Antibody Fv mutations against a reactive intermediate/imine deaminase

Target, reactive intermediate/imine deaminase from Burkholderiaceae: MFPIERFNTTEKLSKAVASGSFIFVSGQVPDNAAASAYDQTLEAMHKVGKYLEVAGGNSSSMLLAVLFVKDLENLEEINRAWGDWLPAGVAPARACVQATPASSQFALQVFAVGQKAIMTGDAAASD

Starting Fv, with VH and VL each numbered sequentially: VH: EVQLVESGAEVKKPGSSVKVSCKASGGTFSNYYISWVRQAPGQGLEWMGRINRQSGETRYAQKFQGRVTITADESTSTAYMELSSLRSEDTAVYYCARENSSQPGTPFFYWGQGTTVTVSS VL: QSALTQPASVSGSLGQSVTISCTGTSSEVGRYFYASWYQQHPGKAPNLMIYDDVRLSGVSNRFSGSKSGNTASLTISGLQAEDEADYYCSSLLKNGDDVFGGGTKLTVL

Here is the predicted structure of the unmutated complex.
């Protein structure tokens, strides 16, 4: 049984949860609702990357991302920011759906699952 | 778990060079940045530069440009920092430090124990 | 003459709270200022405590990071004797350099 690590836990959620090699990052929203959809996407993805790294992964070890996009008119901007943020060759399984985030002022919310980049039995064996 | 082990203390004369090593153990040492950070006695931390171990990409702080060379040897999981034209002001503890990312700008999650370099005549 | 400015020292009494600031200029820090915080006891290597506003595993919830504009803050509540140490912020500059603040010595009274 793998221990459960929790990061920035409140009464209702943890911002990230890790167990075994898996990292679950709660839905991240931007901070600046007045920013372009491009900049809001970069801001949300930075938050995802931050939680992945603190929990032992990074943007190259993301397995799944779900993007809840408020207005599909913004999709080209959002995809451009996504592509600029993501390292080459490591795109996760991705779903991108129209939905209004609970914080409806923001252009998107991102839920992500990643993997620890440095703490696997396979990584240790490959030394 | 990742450990960074640095080479032993050095005593050097002004004008010479020093090469400090940083060996990673306990994990995969590949597509991450290794930085070198120094601390003179009673002073703060000073970033010197970094290398991406996989690509060999380097960046040096302007203050050290032309005097510092950072390299890595994949076969031994070791990074090196060489500082030339040593002065008394280069007397410091030299740390290696590692990010968890293939992109720069994330914090240093792992630190070596530090290597003391003393420059005196 | 670091691009990140910290106070040279702060002090607080046992059980109280202190806040250490770290301010970058808009000309040197990026559009999004993300700071990290390190604790260093005498004779020891620095230890990463906070990445932006996220505590690393094993770091007491008495430590928290926050920011407003180009100023990041480390707040330590419930001060204990072992909190007496040097504290550094760090960030990436626009030019691609990593940088440390000048450091803040915390004295617990």

The structures and binding effects given here, however plausible, are computed and not measured.

Step 1. The likely effect of VL Y34H and VL S57D is weaker predicted binding. VL His34 adds a hydrogen bond to target His46, but VL Asp57 replaces a hydrogen bond to target Glu5 with a nearby like charge, a plausible penalty. Contacts from VL Asp53 to target Asn8 and VL Leu56 to target Val54 also disappear. The starting design remains the template.

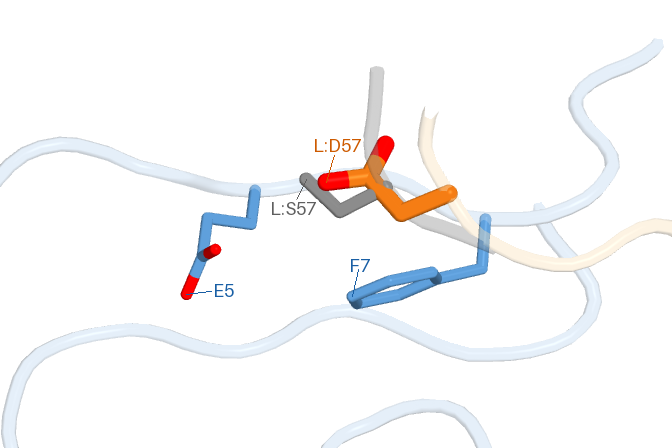
VL S57D near target Glu5 and Phe7, with the old side chain gray, the new one orange and target residues blue. Here and below, any dashes link polar atoms that lie close in one sampled model; the description keeps to bonds found in a majority of the models.

Step 2. Predicted affinity for the VL R55L and VL L56F variant drops sharply. In the template, VL Arg55 only grazes the target, while VL Leu56 rests against target Val54. The variant cannot be placed reliably, so contacts do not explain the loss.

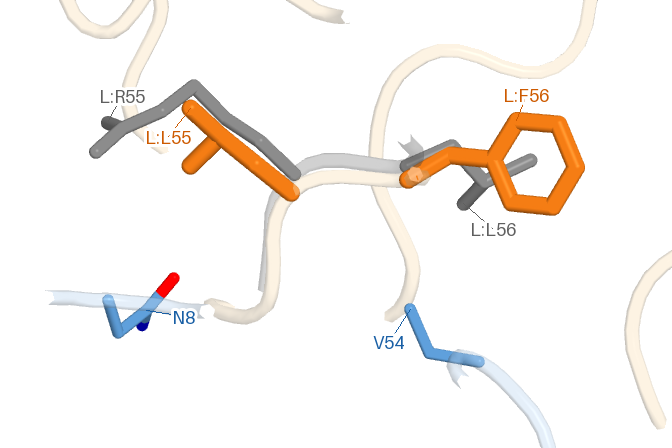
VL R55L and L56F with target Asn8 and Val54.

Step 3. As long as VH R98F and VL D52Q are included, the binder is expected to fall far short of the template. VH Arg98 has no lasting target contact, whereas VL Asp52 forms a salt bridge with target Lys50. Neutralizing that charge may be costly, but no dependable pose emerges to confirm it.

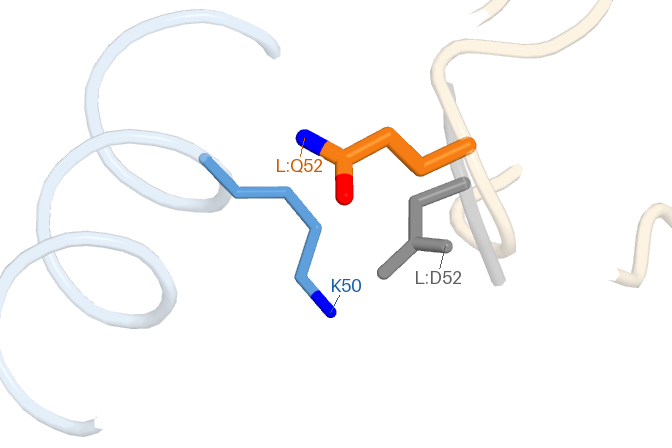
VL D52Q with target Lys50.

Step 4. If VH G27R and VH T106N are introduced, the predicted verdict is essentially no change. VH Arg27 brushes target Met119, where glycine has no steady contact. VH Asn106 keeps threonine's contact with target Glu53 and adds a hydrogen bond. That bond and others gained nearby bring no clear benefit, and the template stays.

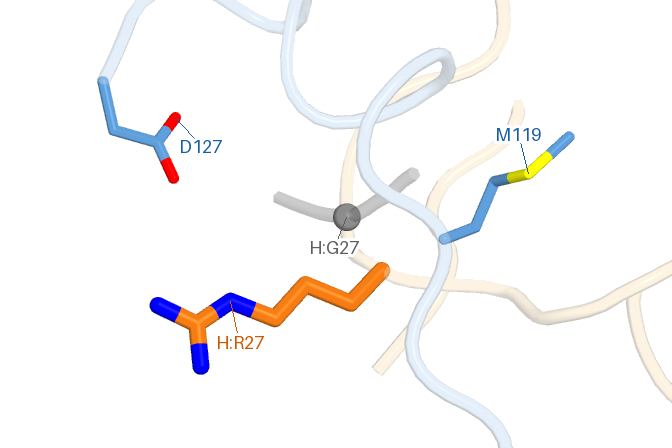
VH G27R with target Met119 and Asp127.

Step 5. With VH S30G and VL S57Y, predicted binding improves. VL Tyr57 trades serine's hydrogen bond to target Glu5 for packing against Glu5 and Phe7, suggesting that this strand suits a broad ring. VH position 30 stays off the target, but the pose shifts and VL Tyr32 gains a hydrogen bond to target Glu43, so credit is uncertain. Both mutations enter the template.

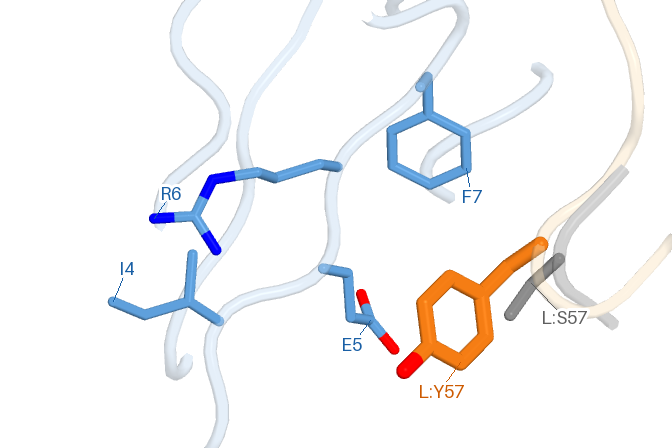
VL S57Y with target Ile4, Glu5, Arg6 and Phe7.

Step 6. The expected effect of VH Q54E and VH Q103K is stronger binding. VH Gln103 only skims target Trp85 and Pro87 in the template. Lysine lies against both and hydrogen-bonds to the Trp85 backbone, plausibly helped by its reach. VH position 54 makes no steady contact either way, while VH Phe29 gains one with target Lys116. Both mutations are carried forward.

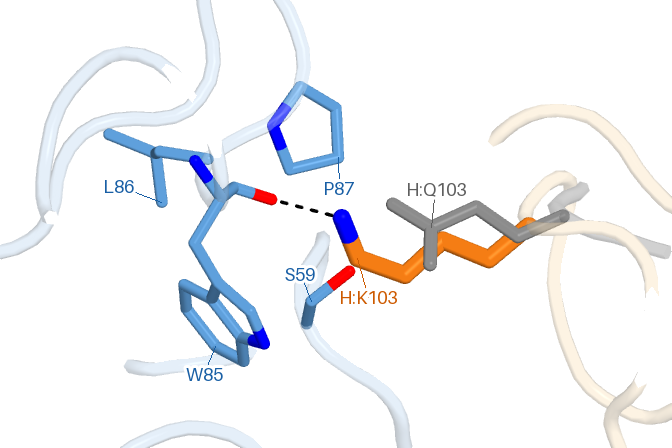
VH Q103K with target Ser59, Trp85, Leu86 and Pro87.

Step 7. Predicted affinity for the VH F29I and VL Y51D variant falls steeply. In the template, VH Phe29 nestles against target Ser61 and Gln115 through Ala117, and framework VL Tyr51 covers target Lys50, Glu53 and Val54. Losing both rings and placing an acid near target Glu53 could be responsible, though the variant has no reliable pose.

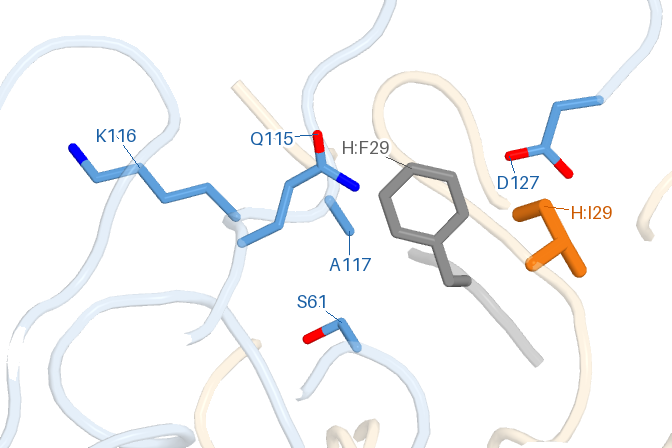
VH F29I, laid onto the earlier design's pose, with target Ser61, Gln115, Lys116 and Ala117.

Step 8. As long as it carries VH S101V and VL Y51K, the binder is predicted to underperform the template badly. Again its placement is unresolved. VH Ser101 only brushes target Glu53 and Asn58, so suspicion falls on losing the VL Tyr51 ring, although neither charged replacement is tested alone.

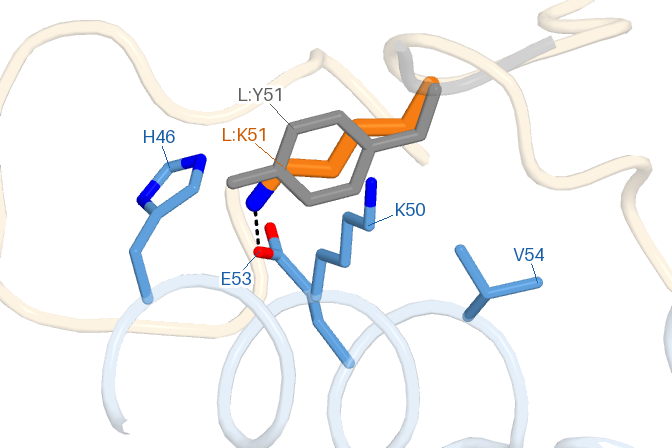
VL Y51K with target His46, Lys50, Glu53 and Val54.

Step 9. If VH K103G and VL Y57S are introduced, the computed verdict is severe impairment. Glycine gives up lysine's hold on target Trp85 and Pro87, and VH Phe29 leaves target Lys116. VL Ser57 regains its hydrogen bond to target Glu5 and still meets Phe7, which apparently does not compensate.

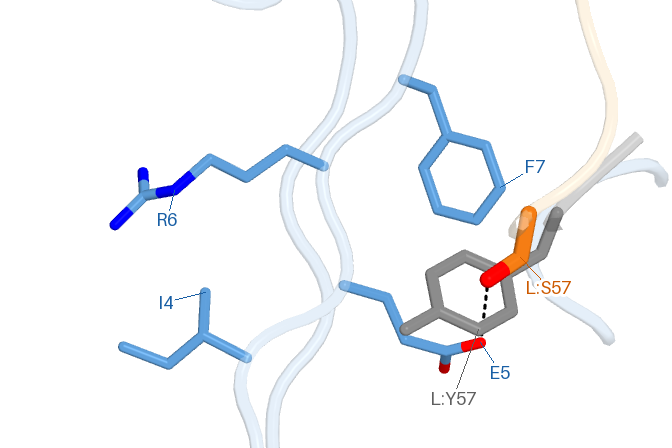
VL Y57S with target Ile4, Glu5, Arg6 and Phe7.

Step 10. With VH F109N and VL D53E, modelled binding weakens greatly. VH Phe109 presses against target Glu53 and Val54, whereas asparagine hardly reaches Glu53. VL Glu53 loses aspartate's salt bridge to target Lys50 and backbone hydrogen bond to target Asn8. The charge is unchanged, so side-chain length may matter here.

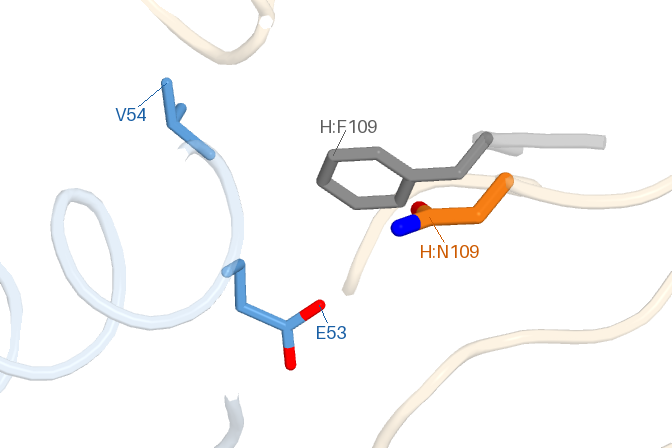
VH F109N with target Glu53 and Val54.

Step 11. The predicted effect of VH T106S and VL D97N is that binding gets stronger. VH Ser106 hydrogen-bonds to target Glu53, which threonine merely leans against. VL position 97 has no steady target contact before or after. Asparagine also bonds to target Glu53 in step 4 without a gain, so serine's smaller size or an indirect effect of VL D97N may contribute. Both join the template.

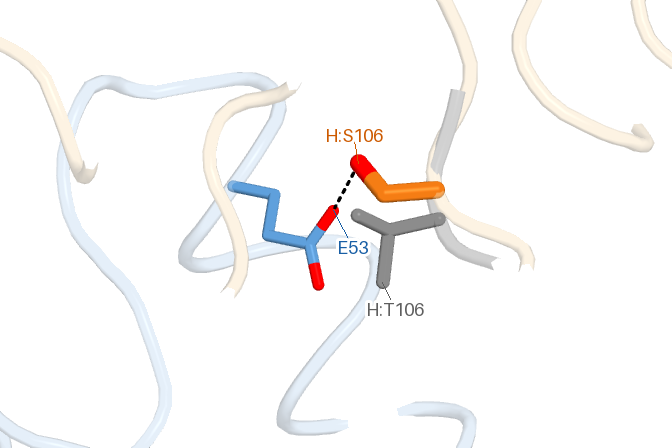
VH T106S with target Glu53.

Step 12. Predicted affinity for the VH K103G and VL D52N variant goes far down. Glycine loses the hydrogen bond to the target Trp85 backbone, and VL Asn52 reduces the salt bridge with target Lys50 to a glancing contact. The pose shifts, and VL Arg55 loses its backbone hydrogen bond to target Asn8. Either mutation could drive the decline.

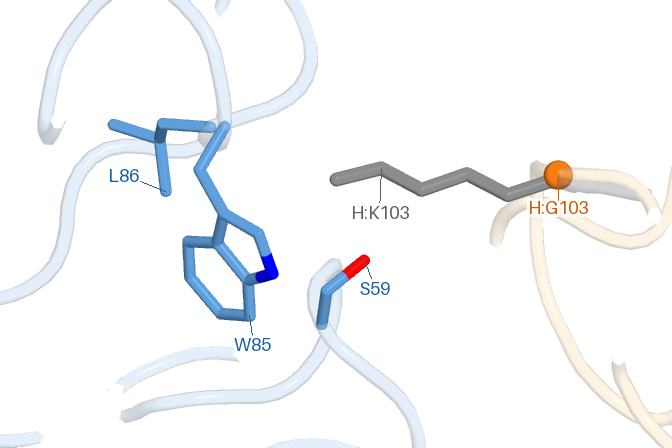
VH K103G with target Ser59, Trp85 and Leu86.

Step 13. As long as VH S101Y and VH K103Y are present, the binder is expected to trail the template widely. VH Tyr101 remains peripheral, like serine. VH Tyr103 lies against target Leu42 and Trp85 and bonds to Trp85 through its own backbone, while VH Asn100 loses its backbone hydrogen bond to target Asn58. The added bulk may unsettle CDR-H3.

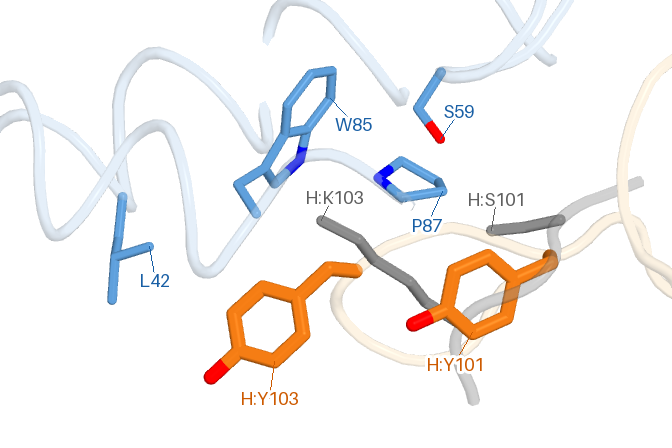
VH K103Y and S101Y, with the old binder laid onto the new pose, near target Leu42, Ser59, Trp85 and Pro87.

Step 14. If VL Y34L and VL L56A are introduced, the predicted result is impaired binding. VL Leu34 loses tyrosine's contact with target His46, and VL Ala56 retains little of leucine's contact with target Val54, suggesting both are too small. The VL Arg31 salt bridge to target Asp39 and the VL Tyr32 hydrogen bond to target Glu43 also vanish.

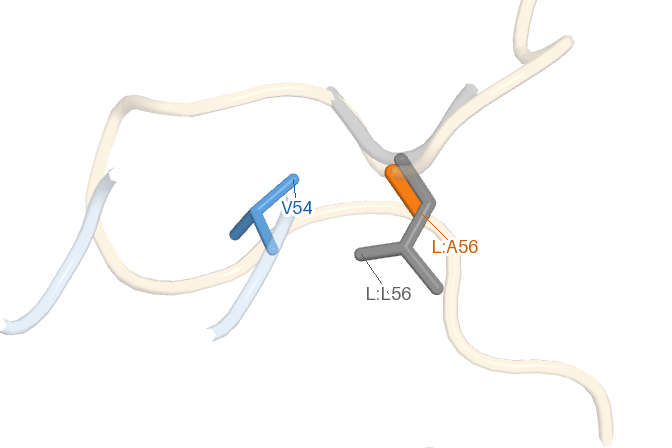
VL L56A with target Val54.

Step 15. With VH F109H and VL Y34L, predicted binding weakens sharply. VH His109 still meets target Val54 but trades packing against Glu53 for a hydrogen bond to its backbone. VH Lys103 loses its bond to target Trp85. The losses at target His46, Asp39 and Glu43 recur, suggesting that VL Tyr34 helps position CDR-L1.

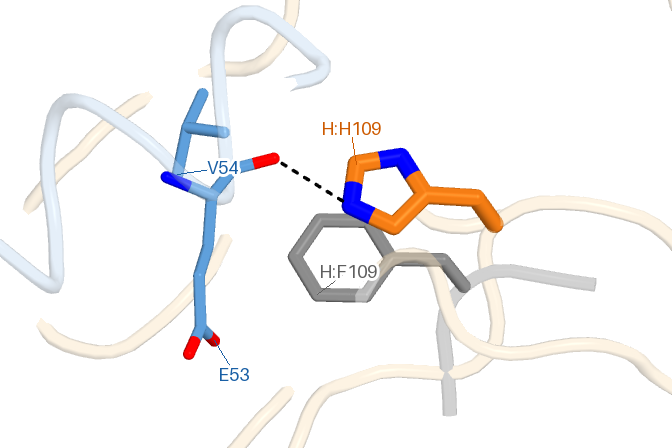
VH F109H with target Glu53 and Val54.

Step 16. The likely effect of VH S101A and VL Y57S is weaker modelled binding. VH Ala101, like serine, only skims target Glu53 and Asn58. VL Ser57 hydrogen-bonds to target Glu5 and touches Phe7, but offers less surface than tyrosine, which may outweigh contacts gained elsewhere. The template stays.

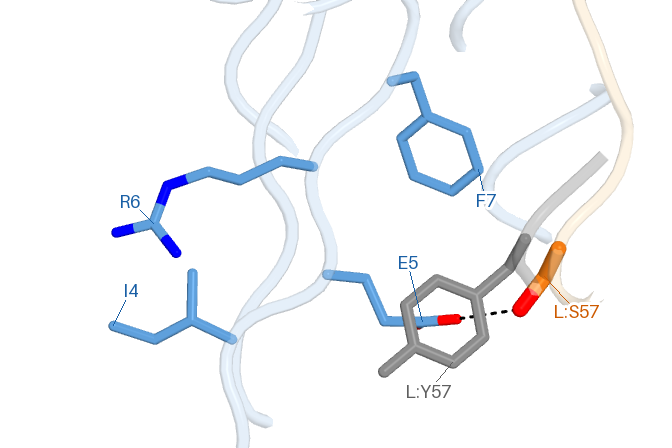
VL Y57S beside target Ile4 through Phe7.

The best design is the template from step 11, carrying VH S30G, Q54E, Q103K and T106S with VL S57Y and D97N. It is predicted to bind far better than the start, with a confidently modelled interface.

Final Fv: VH: EVQLVESGAEVKKPGSSVKVSCKASGGTFGNYYISWVRQAPGQGLEWMGRINRESGETRYAQKFQGRVTITADESTSTAYMELSSLRSEDTAVYYCARENSSKPGSPFFYWGQGTTVTVSS VL: QSALTQPASVSGSLGQSVTISCTGTSSEVGRYFYASWYQQHPGKAPNLMIYDDVRLYGVSNRFSGSKSGNTASLTISGLQAEDEADYYCSSLLKNGNDVFGGGTKLTVL

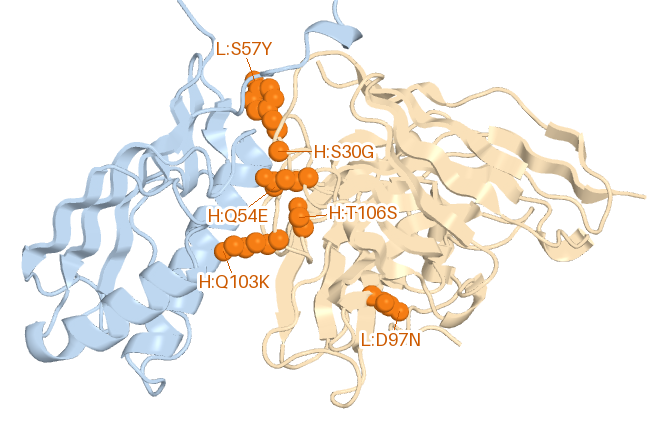
The whole final complex, with the target pale blue, the binder pale orange and side chains that differ from the start as orange spheres.

The predictions favor aromatic and nonpolar cover for target His46, Lys50, Glu53 and Val54, supplied by VL Tyr34, Tyr51, Val54 and Leu56 and by VH Phe109. They favor short acids, VL Asp52 and Asp53, beside target Lys50, and a small hydrogen-bond donor, VH Ser106, beside target Glu53. Around this helical patch, they prefer VL Tyr57 across target Glu5 and Phe7, and VH Lys103 reaching the target Trp85 backbone. VL Arg31 and Tyr32 pair with target Asp39 and Glu43, while the binder's backbone bonds to target Asn8 and Asn58.

The predictions disfavor replacing the interface rings with smaller or charged residues, neutralizing VL Asp52, lengthening VL Asp53, placing an acid beside target Glu5, and putting glycine or tyrosine at VH position 103. Because the mutations come in pairs, each single-position preference remains an inference.